# Side-chain edits in a minibinder modelled against Pal

The starting design was a 65-residue minibinder with two helices and a C-terminal loop, modelled against the bacterial peptidoglycan-associated lipoprotein Pal. All structures and binding effects described here were computed by prediction, not measured in a laboratory.

Target sequence: MVYFAYDKSIITTAFGEALQKNYEWIAENPDVQIQLEGHCDERGTNEYNLALGERRAKAVFDYLISLGASPSQFSLVSFGEERPADQGSNEVAWRKNRRVEFTRL

Starting binder sequence: MSEEERRRRINEKASRILVLLEELAETLPEGSEERERLDEAIVLFMAKVSAANNGDDRLPTIYFQ

Computed backbone of the complex, before any changes:
Amino acid sequence: MVYFAYDKSIITTAFGEALQKNYEWIAENPDVQIQLEGHCDERGTNEYNLALGERRAKAVFDYLISLGASPSQFSLVSFGEERPADQGSNEVAWRKNRRVEFTRL
Amino acid sequence: MSEEERRRRINEKASRILVLLEELAETLPEGSEERERLDEAIVLFMAKVSAANNGDDRLPTIYFQ
């Protein structure tokens, strides 16, 4: 059994259903521009988390392209740790912060 | 009940469930198969809560371990 010992930006099969629903909406709304925002929890350096947020946004983008989405509908950005969804310093807050948000432009 | 109030109540209950799930995860050895399955389930739960709160003008958030 080979486990993936790699960064935490990889989209698992468990999230494919959520991304499938996002793809379907995006495909039905081709004139809408979508910003993919990568976010991290506070642990680590700002520079490390900026890069991680970029990888998360890219992973979501690549998955959507693999489903058939048009690259021209997307803009990718990383906010690193600078835009927390929950400002707490605990495991629950950190889970809420490790995310990619979809923002309509 | 308004849609905004329904979403608020969902988020309040989901936050309480997350606290309990995190406490359970902390009782499992780091790196164990059981801990990994639970961590995956927690992230899936968060995705489902996000999808349940989805309106026509918002897309669900994708969460990472």
């Amino acid at each position: 059994m080979v486990y993936f010992a790699y960064d935490k930006s990889i989209i698992t099969t468990a999230f494919g259903e959520a991304l499938q629903k996002n793809y379907e909406w995006i495909a039905e709304n081709p004139d809408v521009q979508i910003q993919l925002e990568g976010h991290c929890d506070e642990r680590g350096t700002n520079e490390y988390n900026l890069a991680l947020g970029e990888r998360r946004a890219k992973a979501v983008f690549d998955y959507l392209i693999s489903l058939g989405a048009s690259p021209s509908q997307f803009s990718l950005v990383s906010f690193g740790e600078e835009r927390p969804a929950d400002q707490g310093s605990n495991e629950v807050a950190w889970r809420k912060n490790r995310r990619v948000e979809f923002t309509r432009l | 009940m308004s849609e905004e109030e329904r979403r608020r109540r969902i988020n309040e209950k989901a936050s309480r469930i997350l606290v309990l799930l995190e406490e359970l995860a902390e009782t499992l050895p780091e790196g164990s198969e059981e801990r990994e399955r639970l961590d995956e389930a927690i992230v899936l739960f968060m995705a489902k809560v996000s999808a349940a709160n989805n309106g026509d003008d918002r897309l669900p958030t994708i969460y990472f371990q």

The binder's helices lay against Pal Glu91, Val92, Arg95 and Lys96, with binder Glu22 and Asp39 forming salt bridges to Arg95. The second helix also reached Pal Phe15 and Glu17. The binder's loop ran from Pal Asn22 and Trp25 to Arg98 and Val100, pairing with the last two through its backbone. Each variant was built on the current lead, the best design up to that point, and compared with it. All edited residues belonged to the binder.

## 1. Asp57 to Tyr and Tyr63 to Trp

In the loop, Asp57 grazed Pal Arg104, and Tyr63 rested on Pal Lys96 and Arg99. Enlarging both was predicted to impair binding, and the pair was dropped. No reliable pose emerged. Either ring may have crowded the loop, but their effects could not be separated.

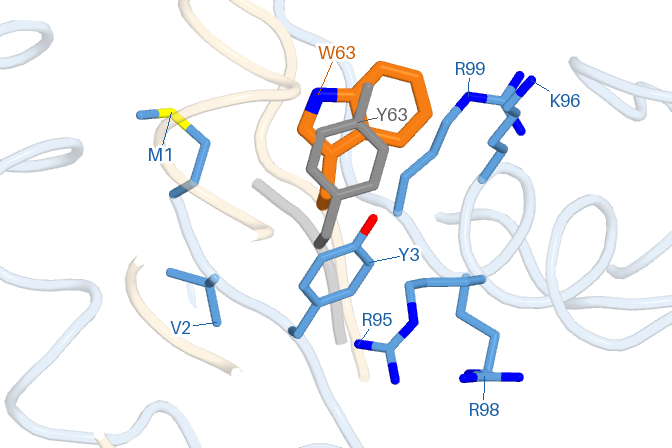
Tyr63 to Trp with Pal Arg95, Lys96, Arg98 and Arg99; old side chains are gray, new ones orange and target residues blue. The close-ups each come from a single predicted structure, whose polar contacts are dashed; the discussion ignores those that don't recur across predictions.

## 2. Asp57 to Gly

This edit removed the side chain that brushed Pal Arg104. The variant scored about the same and was not kept. Gly57 stayed marginally in contact with Arg104, suggesting that the carboxylate had contributed little. Elsewhere, binder Glu40 met Pal Ile10, and binder Val43 left Pal Phe15.

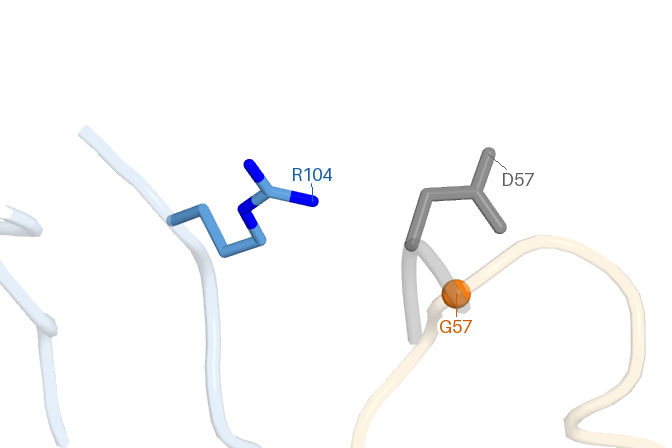
Asp57 to Gly, shown with Pal Arg104.

## 3. Leu44 to Asp

Leu44, in the second helix, made only glancing contact with Pal Ala14. The edit was computed to be unfavorable and was discarded. The complex could not be placed with confidence. Aspartate supports helices poorly, and its charge may have suited neither nonpolar Pal Ala14 nor the nearby acidic Glu17.

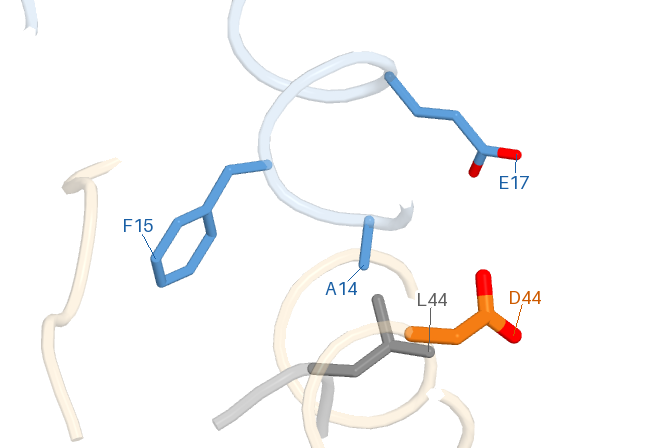
Leu44 to Asp, shown with Pal Ala14, Phe15 and Glu17.

## 4. Asp57 to Asn

The aspartate at the fringe of Pal Arg104 became a neutral amide of similar size. Predicted binding was essentially unchanged, so the current lead stood. Asn57 touched Arg104 just as lightly, again implying that charge mattered little here.

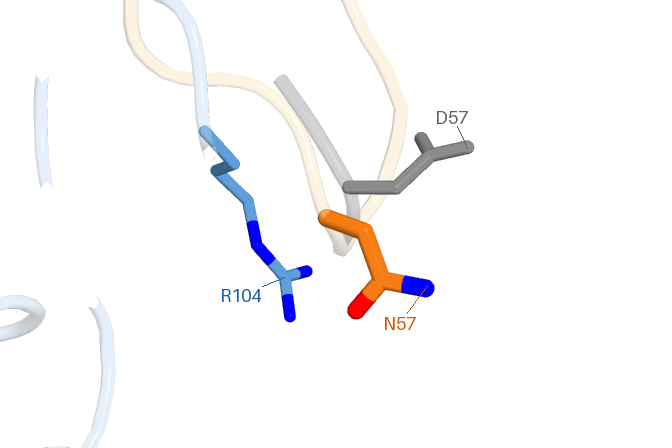
Asp57 to Asn, shown with Pal Arg104.

## 5. Pro60 to Ile

Pro60, in the loop, formed a backbone hydrogen bond to Pal Asn22. With isoleucine the modelled interface improved, and this variant became the current lead. Ile60 kept the bond and added packing against Pal Ala18 and Lys21. Covering that helical surface may have helped, even though binder Lys48 now lay near the similarly charged Lys21.

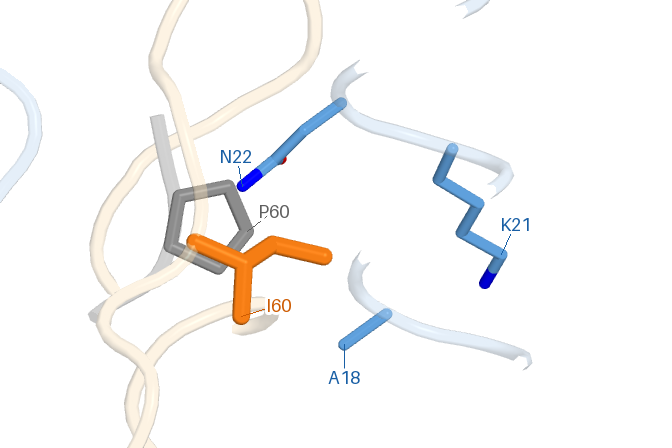
Pro60 to Ile, shown with Pal Ala18, Lys21 and Asn22.

## 6. Glu22 to Arg and Gln65 to Gly

Glu22, in the first helix, formed a salt bridge with Pal Arg95 while pressing against the acidic Pal Glu91. Terminal Gln65 made a backbone hydrogen bond to Pal Arg98. The variant was far inferior by the score and was rejected. It yielded no dependable pose. A long cation beside Arg95 was a plausible cause, although the glycine could also have contributed.

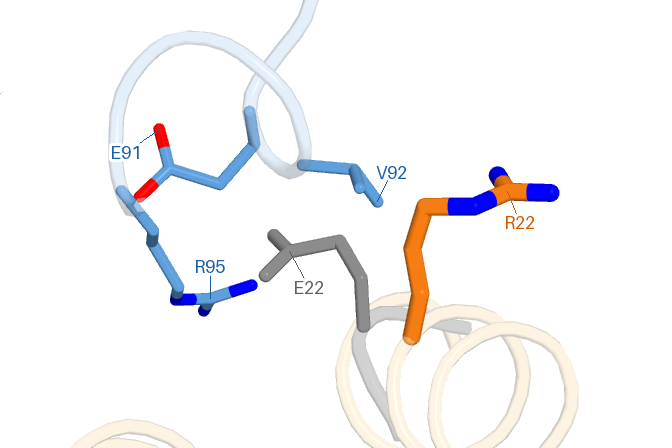
Glu22 to Arg, shown with Pal Glu91, Val92 and Arg95.

## 7. Glu22 to Asp and Glu40 to Gln

Glu22 lay between Pal Glu91 and Arg95, whereas Glu40, in the second helix, had no persistent target contact. The pair was predicted to be harmless but brought no gain and was not adopted. Asp22 preserved the salt bridge and withdrew from Glu91, while Gln40 stayed clear of Pal. Reduced repulsion may have been offset by lost packing.

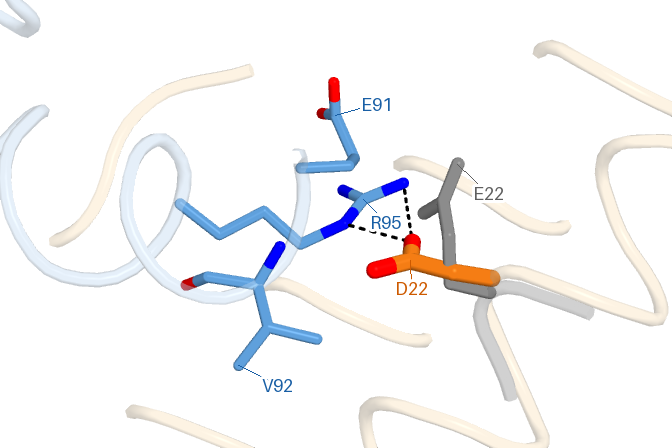
Glu22 to Asp, shown with Pal Glu91, Val92 and Arg95.

## 8. Leu59 to Phe and Ile60 to Ala

In the loop, Leu59 nestled against Pal Asn22, Trp25, Ile26 and Phe102, and Ile60 covered Pal Ala18 and Lys21. The modelled interface neither improved nor deteriorated, and the current lead remained. Phe59 additionally reached Pal Ile34 and Arg104, while Ala60 lost Lys21 but kept its backbone bond to Asn22. The two changes possibly cancelled.

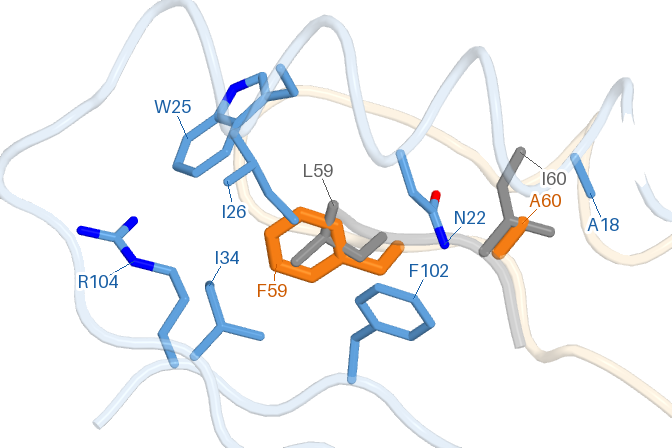
Leu59 to Phe and Ile60 to Ala, shown with Pal Ala18, Asn22, Trp25, Ile26, Ile34, Phe102 and Arg104.

## 9. Glu22 to Tyr

An aromatic ring replaced the glutamate that contacted Pal Glu91 and paired with Arg95. This was predicted to impair binding severely and was not retained. No trustworthy pose was found. Tyrosine could not form the salt bridge and was probably too bulky for the site.

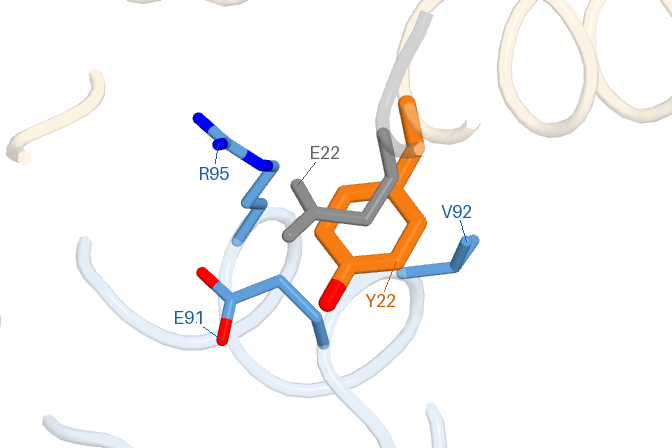
Glu22 to Tyr, shown with Pal Glu91, Val92 and Arg95.

## 10. Ala51 to Ile and Asp57 to Gly

Ala51, in the second helix, made no lasting target contact, and Asp57 leaned on Pal Trp25 in the current lead. Together the edits were computed to be favorable, and both were carried forward. Ile51 packed against Pal Glu17, Ala18 and Lys21, and Gly57 made a backbone hydrogen bond to Pal Arg104. Binder Lys48 was no longer close to Lys21, and binder Tyr63 and Phe64 added packing. Gly57 alone had been neutral, which pointed toward Ile51, although that test preceded Ile60.

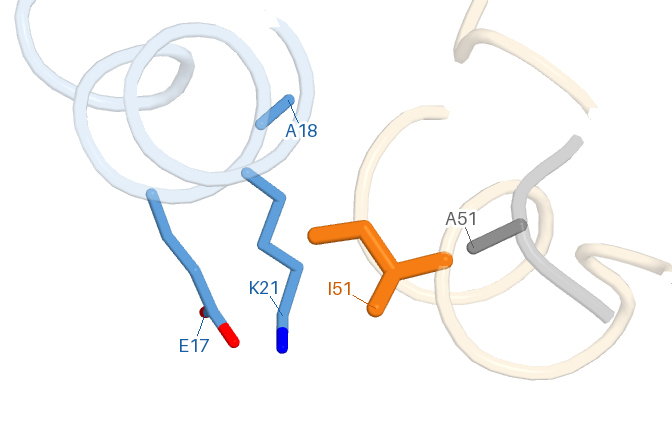
Ala51 to Ile, shown with Pal Glu17, Ala18 and Lys21.

## 11. Leu18 to Ile

Leu18, in the first helix, sat against Pal Val92. With its isomer the modelled interface deteriorated, so leucine stayed. Ile18 still touched Val92, and binder Val19 joined it. The contacts did not explain the decline; branching nearer the backbone may have fitted less well.

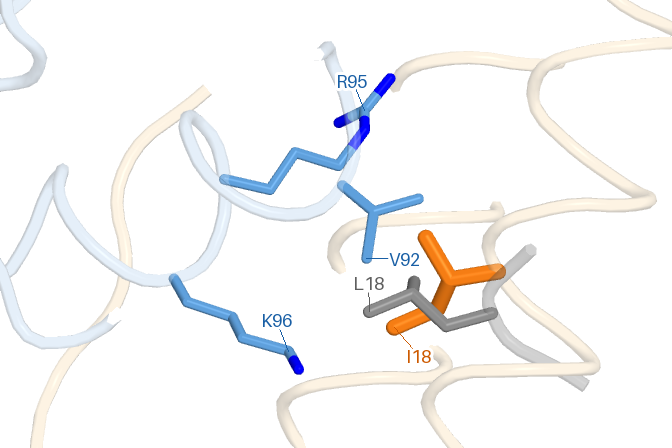
Leu18 to Ile, shown with Pal Val92, Arg95 and Lys96.

## 12. Glu22 to Ser and Asn53 to Lys

Glu22 touched Pal Glu91 and Val92 and paired with Arg95. Asn53, in the second helix, had no stable target partner. The pair was predicted to improve binding greatly and became part of the current lead. Ser22 hydrogen-bonded to Arg95, while Lys53 found no regular contact. Binder Arg35 gained a salt bridge to Glu91, despite approaching Arg95, and binder Glu26 packed on Glu91. A small, neutral residue may have allowed this rearrangement, but neither edit was tested alone.

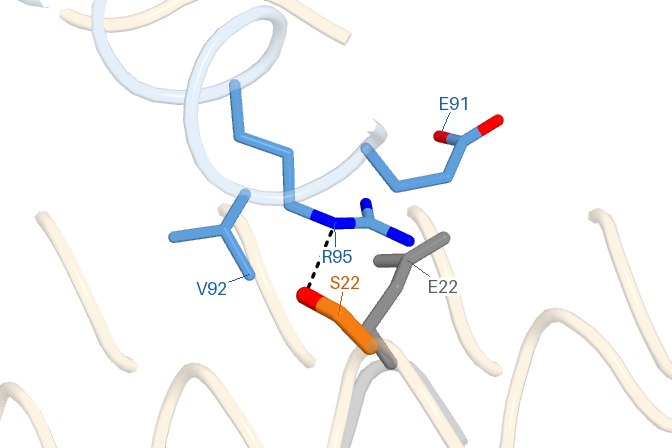
Glu22 to Ser, shown with Pal Glu91, Val92 and Arg95.

## 13. Ser22 to Ala and Glu40 to Leu

Ser22 was hydrogen-bonded to Pal Arg95, and Glu40 had no sustained target contact. The variant was inferior by the score and was set aside. Ala22 only skimmed Pal Glu91, Val92 and Arg95. Leu40 packed against Pal Asp7 and Ile11, and binder Glu33 met Pal Tyr3. Losing the hydroxyl may have been costly, though Leu40 could equally have disturbed the fit.

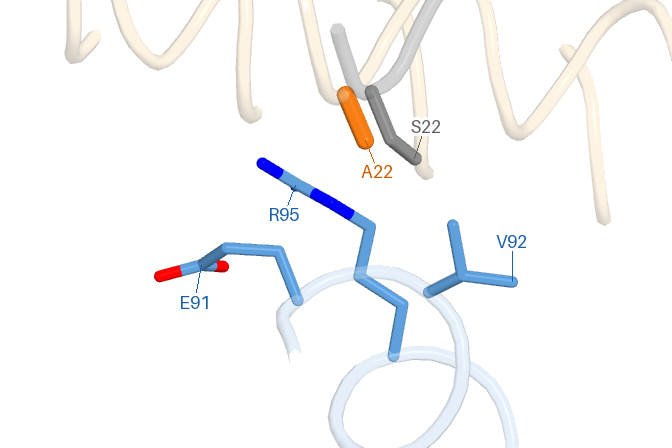
Ser22 to Ala, shown with Pal Glu91, Val92 and Arg95.

## 14. Val43 to Thr

Val43, in the second helix, had no consistent contact with Pal in the current lead. The edit was computed to be neutral and was not taken up. Thr43 was likewise unengaged, so exchanging a methyl for a hydroxyl probably mattered little.

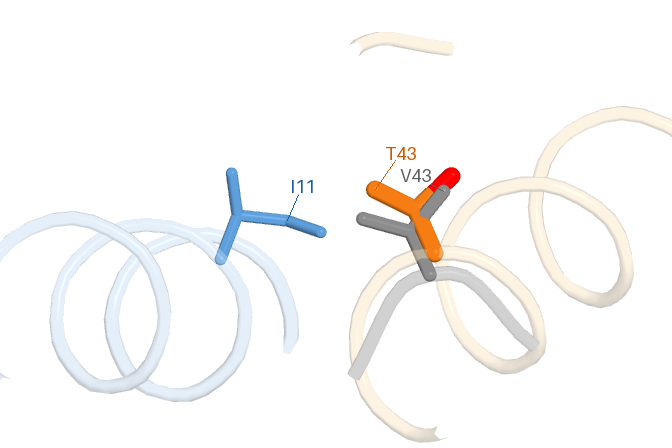
Val43 to Thr, shown with Pal Ile11.

## 15. Ala47 to Asn

Ala47, in the second helix, packed against Pal Ala14. Asparagine was predicted to be helpful, and the variant became the current lead. Asn47 itself only grazed Ala14. Binder Ile60 gained packing on Pal Asn22, while binder Ile62 lost Pal Val60. These shifts offered no clear explanation.

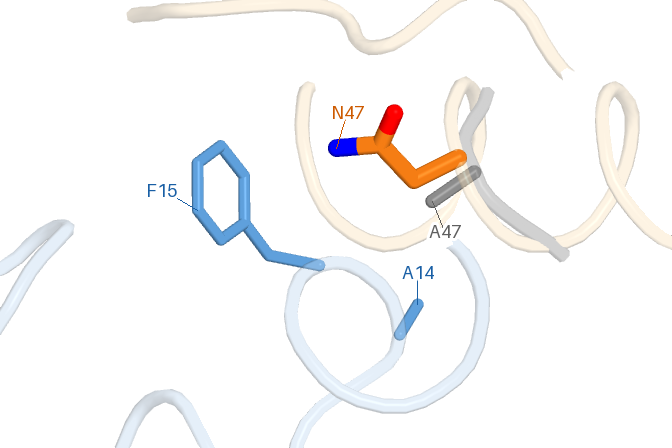
Ala47 to Asn, shown with Pal Ala14 and Phe15.

## 16. Leu18 to Tyr

In the current lead, Leu18 lay against Pal Val92 and Lys96. The edit was predicted to be harmful and was dropped. Tyr18 kept both contacts, reached Pal Arg95 and hydrogen-bonded to the Val92 backbone. However, binder Val19 lost Val92 and binder Glu26 left Pal Glu91, suggesting that the ring displaced the helix. As with isoleucine, leucine's shape seemed the better fit.

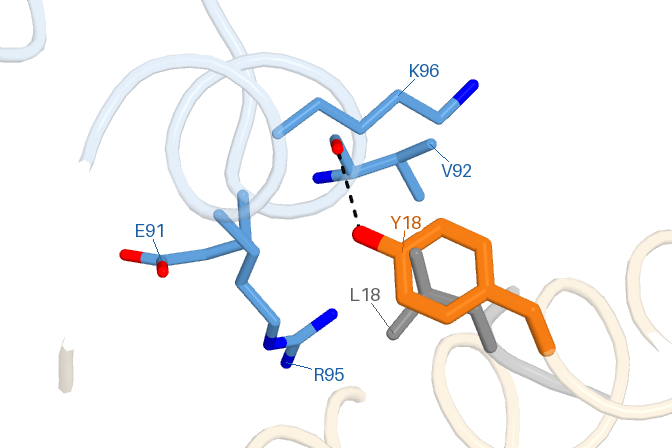
Leu18 to Tyr, shown with Pal Glu91, Val92, Arg95 and Lys96.

## 17. Ala52 to Leu

Ala52, in the second helix, made no regular contact with Pal. Enlarging it left predicted binding about the same, and alanine was retained. Leu52 did not engage the target either, which probably explained the indifference. Binder Glu30 came near the similarly charged Pal Glu91 without evident cost.

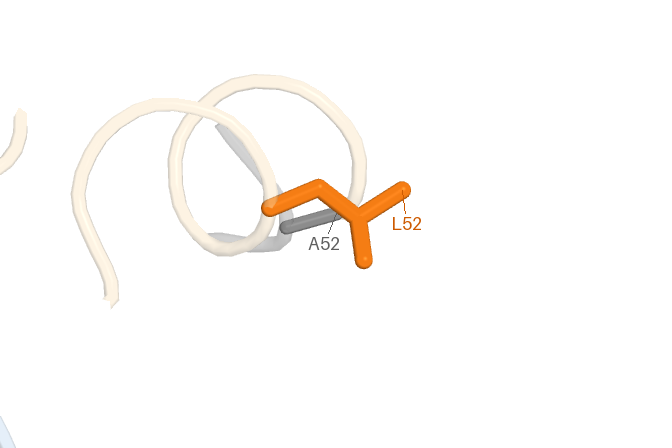
Ala52 to Leu, with no Pal residue close enough to be drawn.

## 18. Phe64 to Arg

Phe64, in the loop, packed among Pal Phe15, Arg56, Arg98, Arg99 and Val100, and its backbone hydrogen-bonded to Arg98. The modelled interface deteriorated sharply, and the edit was rejected. Arg64 held no stable contact, and binder Ile60 lost its packing on Pal Ala18 and Asn22. A cation was probably repelled by this arginine-lined site, where the ring had anchored the loop.

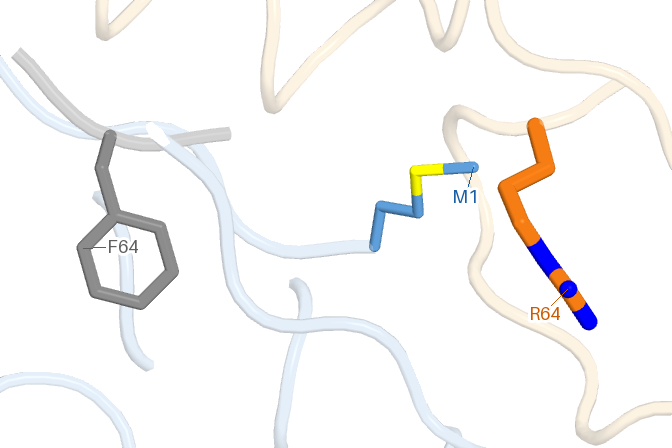
Phe64 to Arg, shown with Pal Met1 and the old binder superimposed on the new pose.

## The final design and what Pal favored

The best design was variant 15, which carried Ser22, Asn47, Ile51, Lys53, Gly57 and Ile60. It was far superior to the start by the score, and its interface was predicted with confidence.

Final binder sequence: MSEEERRRRINEKASRILVLLSELAETLPEGSEERERLDEAIVLFMNKVSIAKNGDGRLITIYFQ

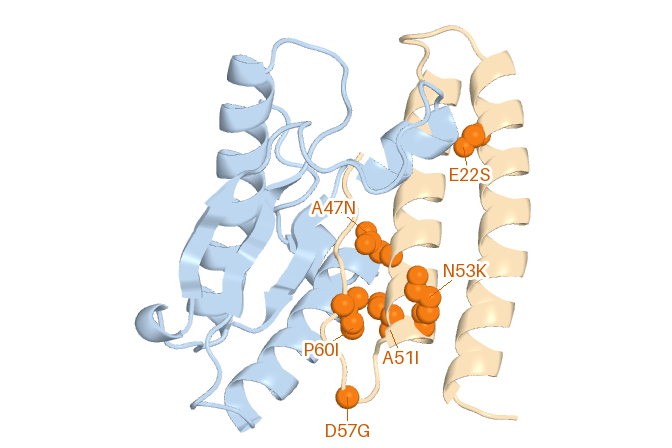
The final complex, with Pal pale blue, the binder pale orange and side chains that differ from the start as orange spheres.

The predictions favored a loop paired through its backbone with Pal Arg98 and Val100, with phenylalanine at binder position 64 and a hydrophobic residue at 59 against Pal Trp25 and Phe102. Isoleucines at binder positions 51 and 60 suited the surface around Pal Ala18 and Lys21.

Near Pal Val92 and Arg95, the models preferred leucine at binder position 18 and a small polar residue at 22, with binder Asp39 pairing with Arg95 and binder Arg35 with Pal Glu91. Asparagine was preferred to alanine at 47 for unclear reasons, while the substitutions at 43 and 52 made little difference. The predictions argued against bulky residues at binder position 22, isoleucine or tyrosine at 18, aspartate at 44, enlarging 57 and 63 together, and arginine at 64.